# Design review: a minibinder against a Moritella Cro/CI family regulator

The surface covered here mixes grease with charge. Exposed hydrophobic side chains on the target's helices, and a loop beside them, offer places for apolar side chains to bury. Basic residues line much of the same area, with an acidic one among them. The target is a Cro/CI family transcriptional regulator from Moritella, and the sequence shown may be a single domain of it. The binder is a 67-residue minibinder that meets this surface with strands, one helix and connecting loops.

Structures and binding effects alike are computed, not measured, so every effect below is a prediction, and whether any design really binds is unknown.

Target sequence: MSATEVKKTNSAGRNAIVSKRINLSRAEREALVIEVTVNMLKGTMTKGEALKYLRLNLFSVNQADYAKMVGISRKVLSEIENGKGNYTEAILQKAFRPLGMVVTVMPRDLAILDKARANS

Starting binder sequence: MKKTYFGLLFSENGLSFTLLQWKDGKWQEISIEEFRKKISALGADEVQFEIFDYNAKLEPPEELKNQ

Structure prediction before any mutation:
Amino acid sequence: MSATEVKKTNSAGRNAIVSKRINLSRAEREALVIEVTVNMLKGTMTKGEALKYLRLNLFSVNQADYAKMVGISRKVLSEIENGKGNYTEAILQKAFRPLGMVVTVMPRDLAILDKARANS
Amino acid sequence: MKKTYFGLLFSENGLSFTLLQWKDGKWQEISIEEFRKKISALGADEVQFEIFDYNAKLEPPEELKNQ
Repeated sequence: MSATEVKKTNSAGRNAIVSKRINLSRAEREALVIEVTVNMLKGTMTKGEALKYLRLNLFSVNQADYAKMVGISRKVLSEIENGKGNYTEAILQKAFRPLGMVVTVMPRDLAILDKARANS
Repeated sequence: MKKTYFGLLFSENGLSFTLLQWKDGKWQEISIEEFRKKISALGADEVQFEIFDYNAKLEPPEELKNQ
């Protein structure tokens, strides 16, 4: 079995066996997002690399099709993923929105971020 | 010109999603495999994509609201 198979059970109105790769578990999807976030915080993954990683692992679509999803050109998407050019925040938010991510400003000192989260 | 309308409905925590297609006057769930097959066969001018947060009302595609 070359692709991850995902079994999803929900309402009685749907037949039982769905490919396991997209709904294997909430924990596995959470682990993927945590991994990407940790790598970005550590500086070992750029946001463009994170975009590519999540595009492939969440949707399994090429750049041309992802660009259709977010309403930007394939060239712009490729440049974002490869860390080239400058783009408005609006374009970046479009690119990350299907991934459940937001582009924002955060403190460089992670201890300040931890304190802020503790007060929320 | 006729478009295909897709949607993405996020779960409450944003860690999972349901893919949707507008068919027969309503949003209907499609598999990721069906989505990949359809979107690869369509030109960029033939596709519209909508994103819904978990508690958002599933409104018709924006272009169809004024008809």

In the starting model, the binder's L8, F17 and I32 gather around the target's F59, while F10 lies against P98 and G100. Binder F35 and F49 meet target M69, and I51 covers R97 and P98. On the binder's helix, I39 sits over target D65 and K68, and R36 hydrogen-bonds to the backbone of S60. Binder L15, in a loop, touches target E30 and V33.

## 1. L15W

The mutation replaces a loop leucine that rests against the target's E30 and V33 with a much larger aromatic residue. The design is predicted to diminish binding, and the starting binder remains the parent. The model finds no reliable placement for W15, so its contacts can't be read. A likely reason is size: indole is far bulkier than the leucine side chain it replaces.

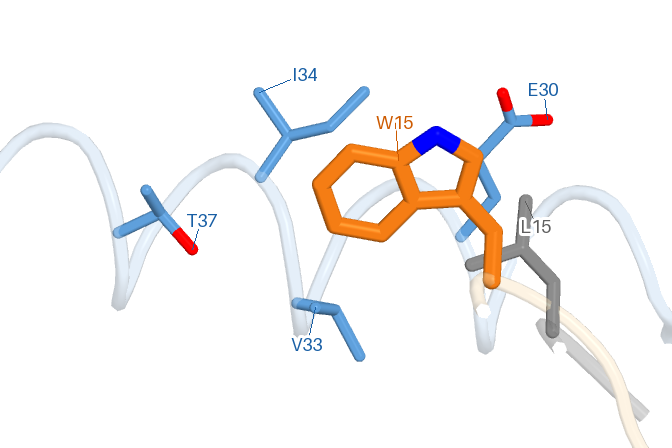
Close-up of L15W, with the old side chain gray, the new one orange and target residues E30, V33, I34 and T37 blue. The close-ups each come from a single predicted structure, whose polar contacts are dashed; the discussion ignores those that don't recur across predictions.

## 2. I51V

I51 is on the binder's last strand, against the target's R97 and P98. Valine keeps the side chain apolar but makes it smaller. Predicted affinity rises, and I51V is carried forward as the new parent. V51 still touches R97 but no longer P98, which binder F49 now reaches instead. The smaller side chain may simply fit this spot better.

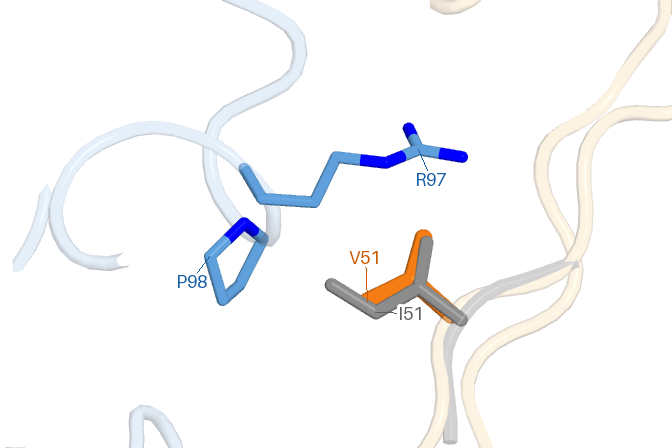
Close-up of I51V beside target residues R97 and P98, with the old binder laid onto the new pose.

## 3. K38R + V51S

K38 is a helix residue with no lasting contact to the target, and arginine keeps its positive charge. V51, now the parent's residue, lies against target R97, and serine makes it small and polar. The modelled interaction gets much weaker, and the parent stays. Neither new side chain has a trustworthy position. Losing apolar surface at 51 is a plausible cause, but the paired change prevents a firm assignment.

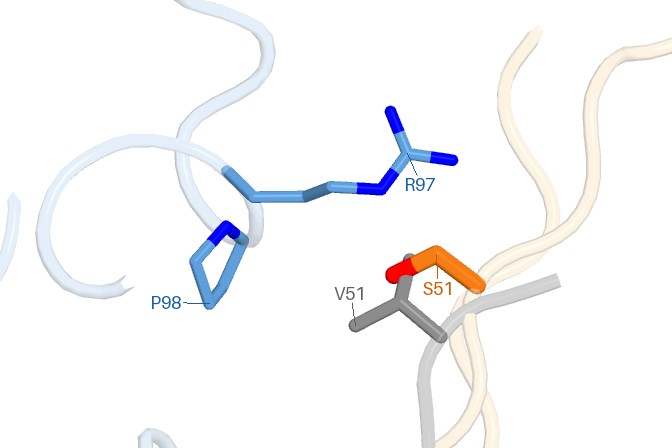
Close-up of V51S beside target residues R97 and P98.

## 4. I39E

I39 sits mid-interface on the binder's helix, covering the target's D65 and K68, and its backbone hydrogen-bonds to K68. Glutamate puts a negative charge there. This design is expected to be a far weaker binder, so the parent is unchanged. No dependable pose emerges for E39. The likely trouble is a charged group replacing an apolar one, with the acidic D65 close by.

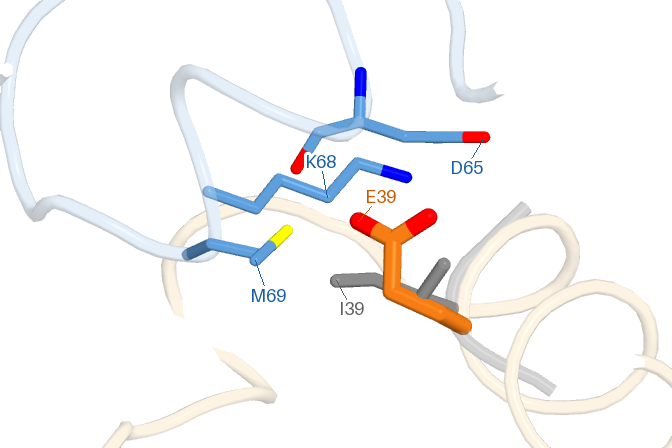
Close-up of I39E beside target residues D65, K68 and M69, with the variant laid onto the earlier design's pose.

## 5. Q21K

Q21 is on the binder's second strand and makes no lasting contact with the target; lysine adds a positive charge. By the score the design is inferior, and the parent is kept. K21 finds no stable partner either. Elsewhere, the backbone of binder F17 gains a hydrogen bond to target R29, while L8 loses its contact with P98. The contacts don't settle the matter, though more positive charge may be unwelcome facing a largely basic surface.

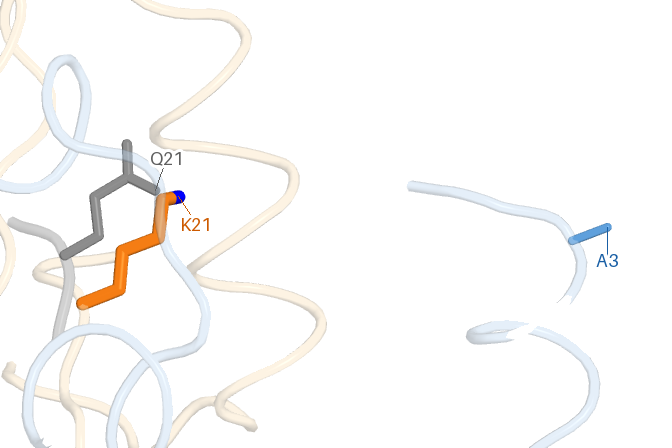
Close-up of Q21K with target residue A3.

## 6. R36F + K38Y

The side chain of R36, on the binder's helix, hydrogen-bonds to the backbone of target S60 and lies over S60 and V61. Phenylalanine removes its charge and polarity. K38, which has no lasting contact, becomes an aromatic tyrosine. Predicted affinity falls sharply, and the parent stands. The model places neither aromatic residue with confidence. Phenylalanine's side chain cannot hydrogen-bond, so the loss at S60 may contribute, though the two mutations can't be separated.

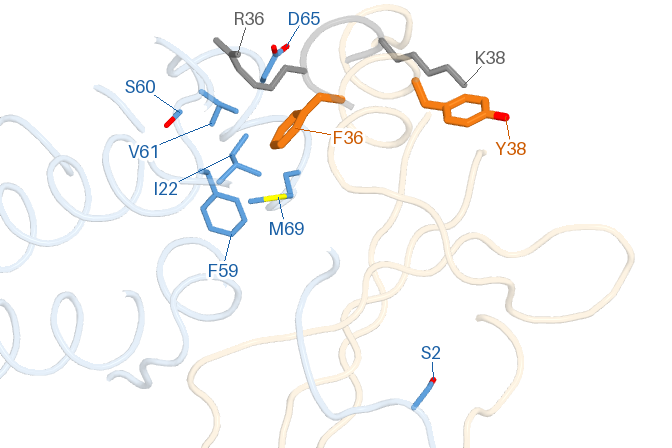
Close-up of R36F + K38Y among target residues S2, I22, F59, S60, V61, D65 and M69.

## 7. A44P + V51D

A44, in a binder loop, only grazes target K68, and proline is bulkier and more rigid. V51 touches target R97, and aspartate brings a negative charge next to that arginine. The pair is predicted to diminish binding severely, leaving the parent in place. Here the new contacts are visible: P44 lies against K68, and D51 both touches R97 and forms a salt bridge with it. Yet the binder shifts, and F49 loses P98. One inference is that the new charge pair does not repay what the shift and the lost apolar side chain cost.

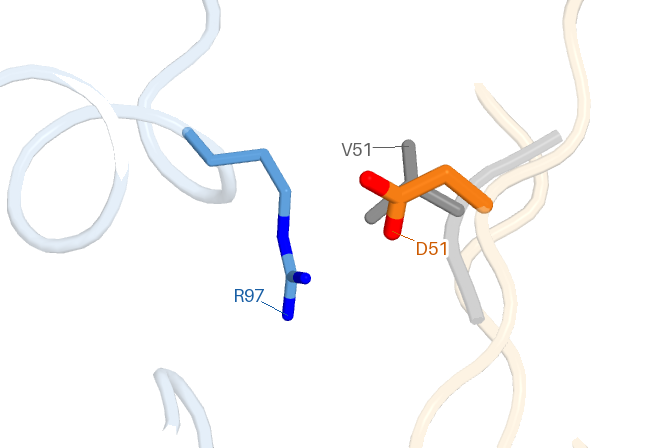
Close-up of V51D beside target residue R97, with the old binder laid onto the new pose.

## 8. R36Y + A44Y

R36 again gives up its hydrogen bond to the S60 backbone and its cover of S60 and V61, this time for a tyrosine. A second tyrosine replaces A44, which has only a marginal contact with target K68. The result is a much weaker modelled interaction, and the parent does not change. Neither tyrosine can be located reliably. Tyrosine is polar at its tip but lacks arginine's positive charge, which may matter at 36; the bulk added at 44 is an equally open suspect.

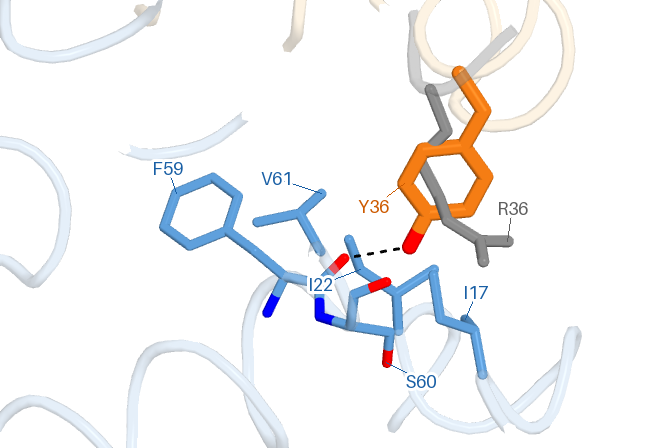
Close-up of R36Y among target residues I17, I22, F59, S60 and V61.

## 9. L19F + D53Q

L19, on the binder's second strand, just reaches target F59, and phenylalanine offers a larger aromatic face. D53, in a loop, forms a salt bridge with target R97; glutamine is polar but uncharged. The design is expected to be a weaker binder than the parent, which is retained. F19 does settle against F59, and binder E33 gains a hydrogen bond to target N23. Q53, however, keeps only a trace of contact with R97. Loss of the charge pair is the likelier cost, though the pairing leaves this unproven.

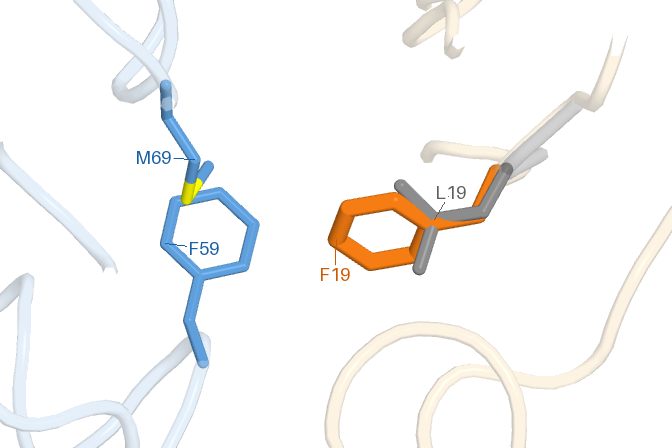
Close-up of L19F beside target residues F59 and M69.

## 10. F10Y + R36E

F10, on the binder's first strand, covers target P98 and G100, and tyrosine adds a hydroxyl to the ring. At R36, which holds the S60 backbone and lies over S60 and V61, glutamate reverses the charge. Predicted affinity drops steeply, so the parent carries on. Both new residues lack a believable position. The charge reversal at 36 is the more drastic chemical change, but the effect of F10Y alone remains unknown.

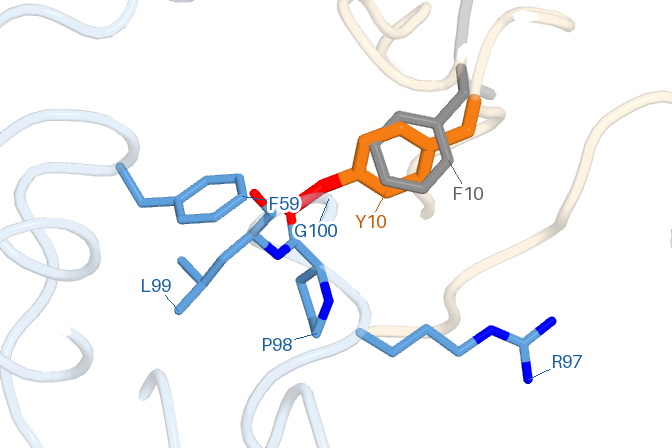
Close-up of F10Y among target residues F59, R97, P98, L99 and G100.

## 11. K23F + R36Y

K23, on the second strand, has no lasting target contact and becomes a hydrophobic phenylalanine. R36, with its hydrogen bond to the S60 backbone and its contacts to S60 and V61, becomes tyrosine. By the score this design is far inferior, and the parent holds. Neither aromatic side chain is placed convincingly. Loss of the arginine is again a reasonable suspect, with K23F as a possible accomplice.

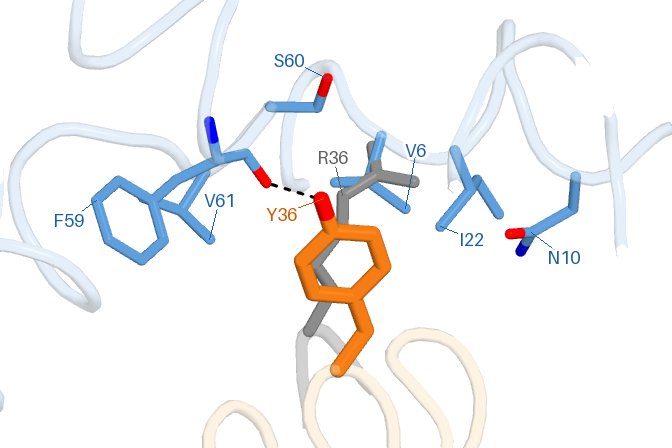
Close-up of R36Y among target residues V6, N10, I22, F59, S60 and V61.

## 12. L19F + F49A

L19 makes slight contact with target F59 and becomes phenylalanine. F49, on the binder's last strand, spans the target's M69 and P98, and alanine cuts it back to a single methyl group. The modelled interaction weakens greatly, and the parent remains. No reliable pose is found for either residue. Alanine is too small to replace the phenyl ring's apolar surface, which probably hurts, although L19F came with it.

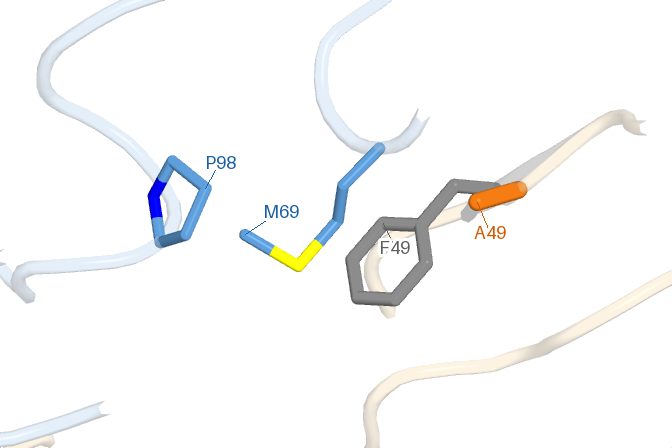
Close-up of F49A beside target residues M69 and P98.

## 13. D24Q + V51Q

D24 is a loop residue without a lasting contact, and glutamine removes its negative charge. V51, against target R97, becomes a longer, polar glutamine. The design is predicted to bind much more weakly, and the parent is kept. The model cannot say where either glutamine goes. A polar side chain in valine's place may be the problem, but the lost charge at 24 can't be excluded.

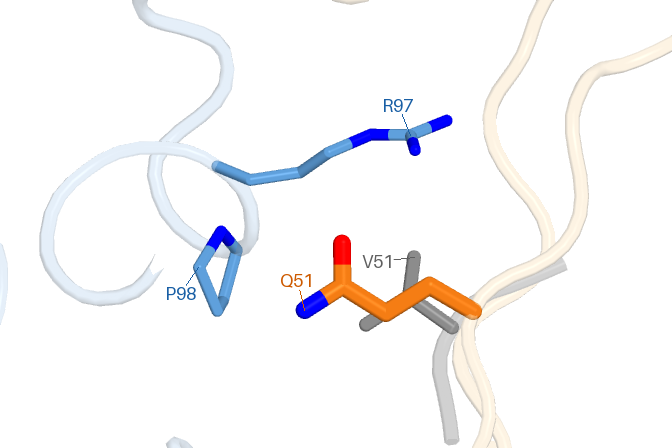
Close-up of V51Q beside target residues R97 and P98.

## 14. F10T + F17S

Two aromatic residues shrink to small, polar ones. F10 covers target P98 and G100; F17, on the second strand, lies against R29 and F59. Predicted affinity falls, and the parent is unchanged. T10 has no lasting contact, S17 merely brushes R29, and the binder shifts. The backbone of V51 gains a hydrogen bond to R97. That gain probably can't offset the apolar surface lost with two rings, whose separate shares are unknown.

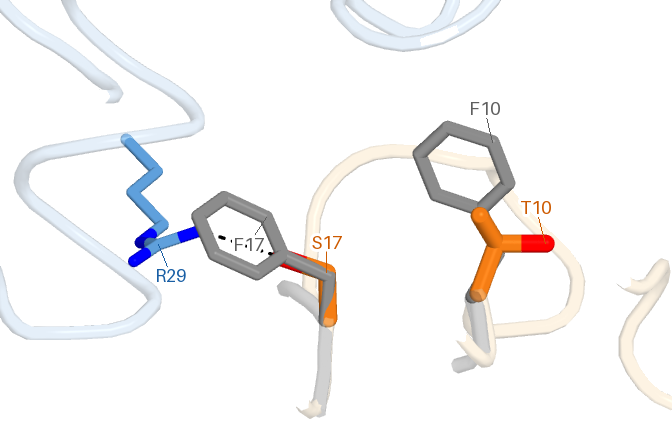
Close-up of F17S + F10T beside target residue R29, with the old binder laid onto the new pose.

## 15. L15R + E34K

In the parent, L15 touches target E30, and arginine could pair with that acid. E34, on the binder's helix, has no lasting contact, and lysine reverses its charge. The design comes out as a weaker predicted binder, so the parent persists. R15 does form a salt bridge with E30 and stays against it, while K34 remains without a steady partner. The extra positive charge near a mostly basic surface may outweigh that one bridge, but the contacts don't prove it.

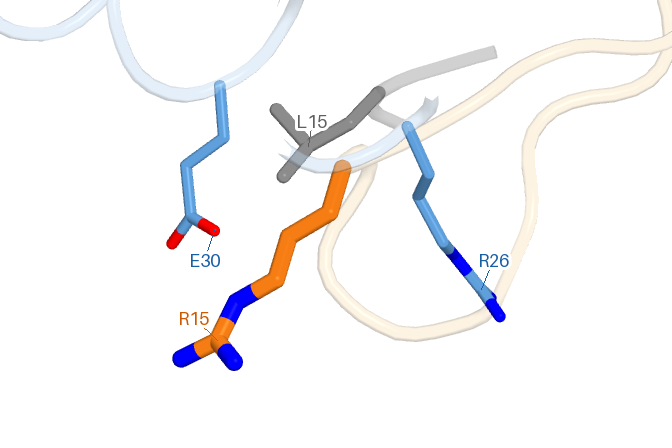
Close-up of L15R beside target residues R26 and E30.

## 16. S31E

S31, in the loop before the binder's helix, has no lasting target contact; glutamate is longer and negatively charged. Predicted binding is essentially unchanged, and the parent is not replaced. E31 has only a faint contact with target N23, while binder R36 now also reaches I22. With so little engaged by the new charge, a neutral result is unsurprising.

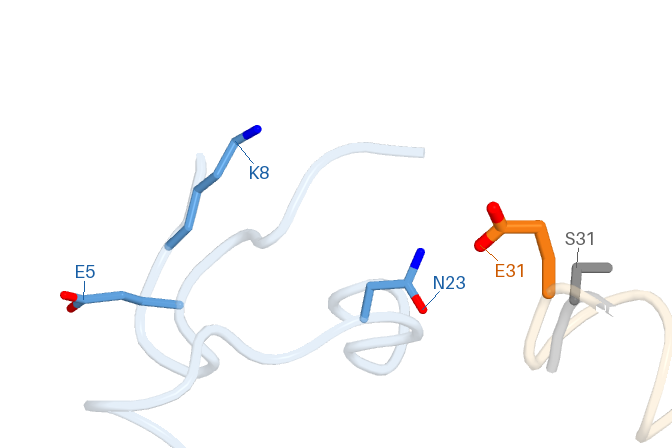
Close-up of S31E beside target residues E5, K8 and N23.

## 17. L19P + A44H

L19, which just meets target F59, becomes proline in the middle of a strand. A44, at the edge of target K68, becomes the larger, polar histidine. The modelled interaction becomes far weaker, and the parent is retained. Neither substitution has a dependable pose. Proline commonly disrupts strands, so L19P is a natural suspect, though A44H may share the blame.

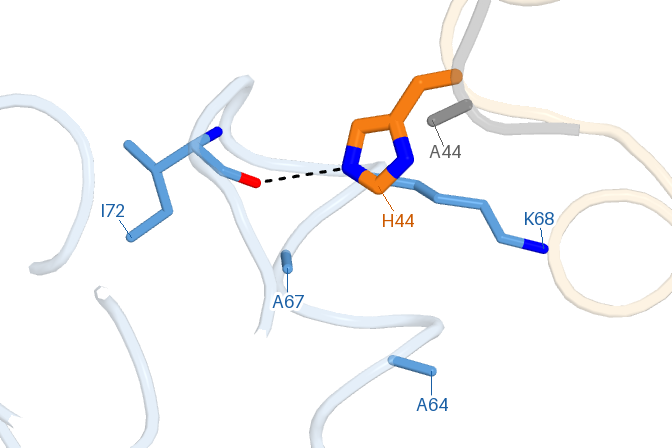
Close-up of A44H among target residues A64, A67, K68 and I72.

## 18. L8Q + I32L

L8, on the first strand, touches target F59 and P98, and glutamine swaps its grease for polarity. I32, on the helix, lies against F59; leucine is equally apolar but differently branched. The design is superior by the score, and both mutations enter the new parent. Q8's side chain hydrogen-bonds to the backbone of P98 and stays against that residue. L32 touches I22 as well as F59, and after a shift in the binder I39 also meets M69. The new polar contact and retained apolar ones may both help, in unknown proportion.

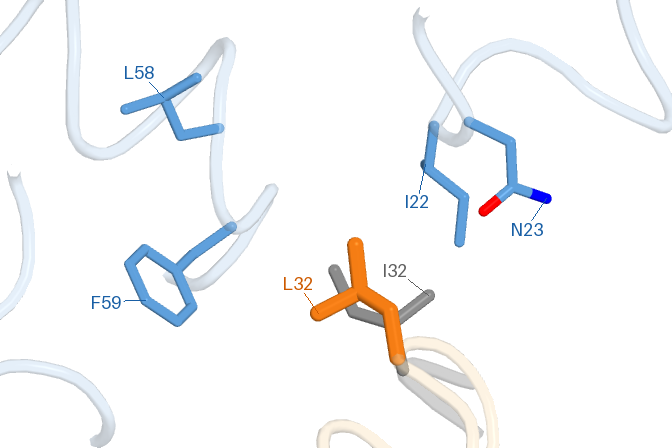
Close-up of I32L among target residues I22, N23, L58 and F59.

## 19. S11D + S16D

Two loop serines become aspartates. S11 has no lasting contact, while S16 only skims the target's R26 and R29. The pair is predicted to boost binding, and it joins the parent. D11 forms a salt bridge with R26; D16 bridges both R26 and R29 and lies against R26. Binder L15 now touches both arginines too. Opposite charges meeting is the likely reason, without showing which aspartate matters more.

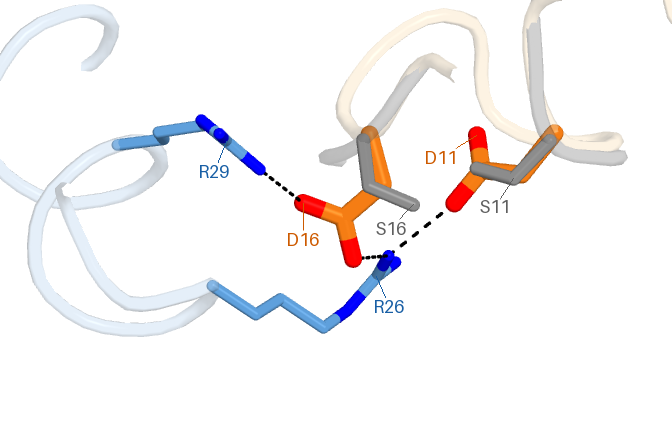
Close-up of S16D + S11D beside target residues R26 and R29.

## The overall best design

The last parent is the overall best, carrying I51V, L8Q, I32L, S11D and S16D. It is predicted to bind far more strongly than the starting design, and its modelled interface is confident.

Final binder sequence: MKKTYFGQLFDENGLDFTLLQWKDGKWQEISLEEFRKKISALGADEVQFEVFDYNAKLEPPEELKNQ

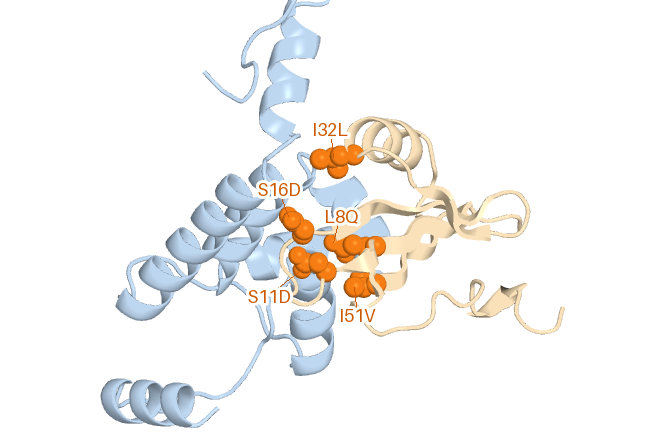
The whole final complex, with the target pale blue, the binder pale orange and the side chains that differ from the start shown as orange spheres.

## What this target wants from a binder

The predictions favor an apolar core. Binder F10 and F49 serve the target's P98, with F49 also on M69; F17 and L32 serve F59, F35 serves M69, and I39 covers D65, K68 and M69. I39E alone is costly. Shrinking the aromatics at 10, 17 and 49 also goes badly, though only in combinations. Position 51 favors valine over isoleucine, while serine, aspartate and glutamine all appear in much weaker pairs, even when aspartate reaches R97.

Around that core, the predictions favor acids placed where they meet arginines: D11 and D16 at R26 and R29, and probably D53 at R97. Acid is no cure-all, since S31E changes nothing. Q8 suits the backbone of P98, at least alongside L32.

Keep arginine at 36, where it holds the S60 backbone; phenylalanine, tyrosine and glutamate all coincide with large predicted losses, always with a partner mutation. Keep leucine at 15, since tryptophan alone and arginine with E34K both score worse. Be wary of extra positive charge, as Q21K suggests, and of bulk at 44, where every tested pair fares much worse.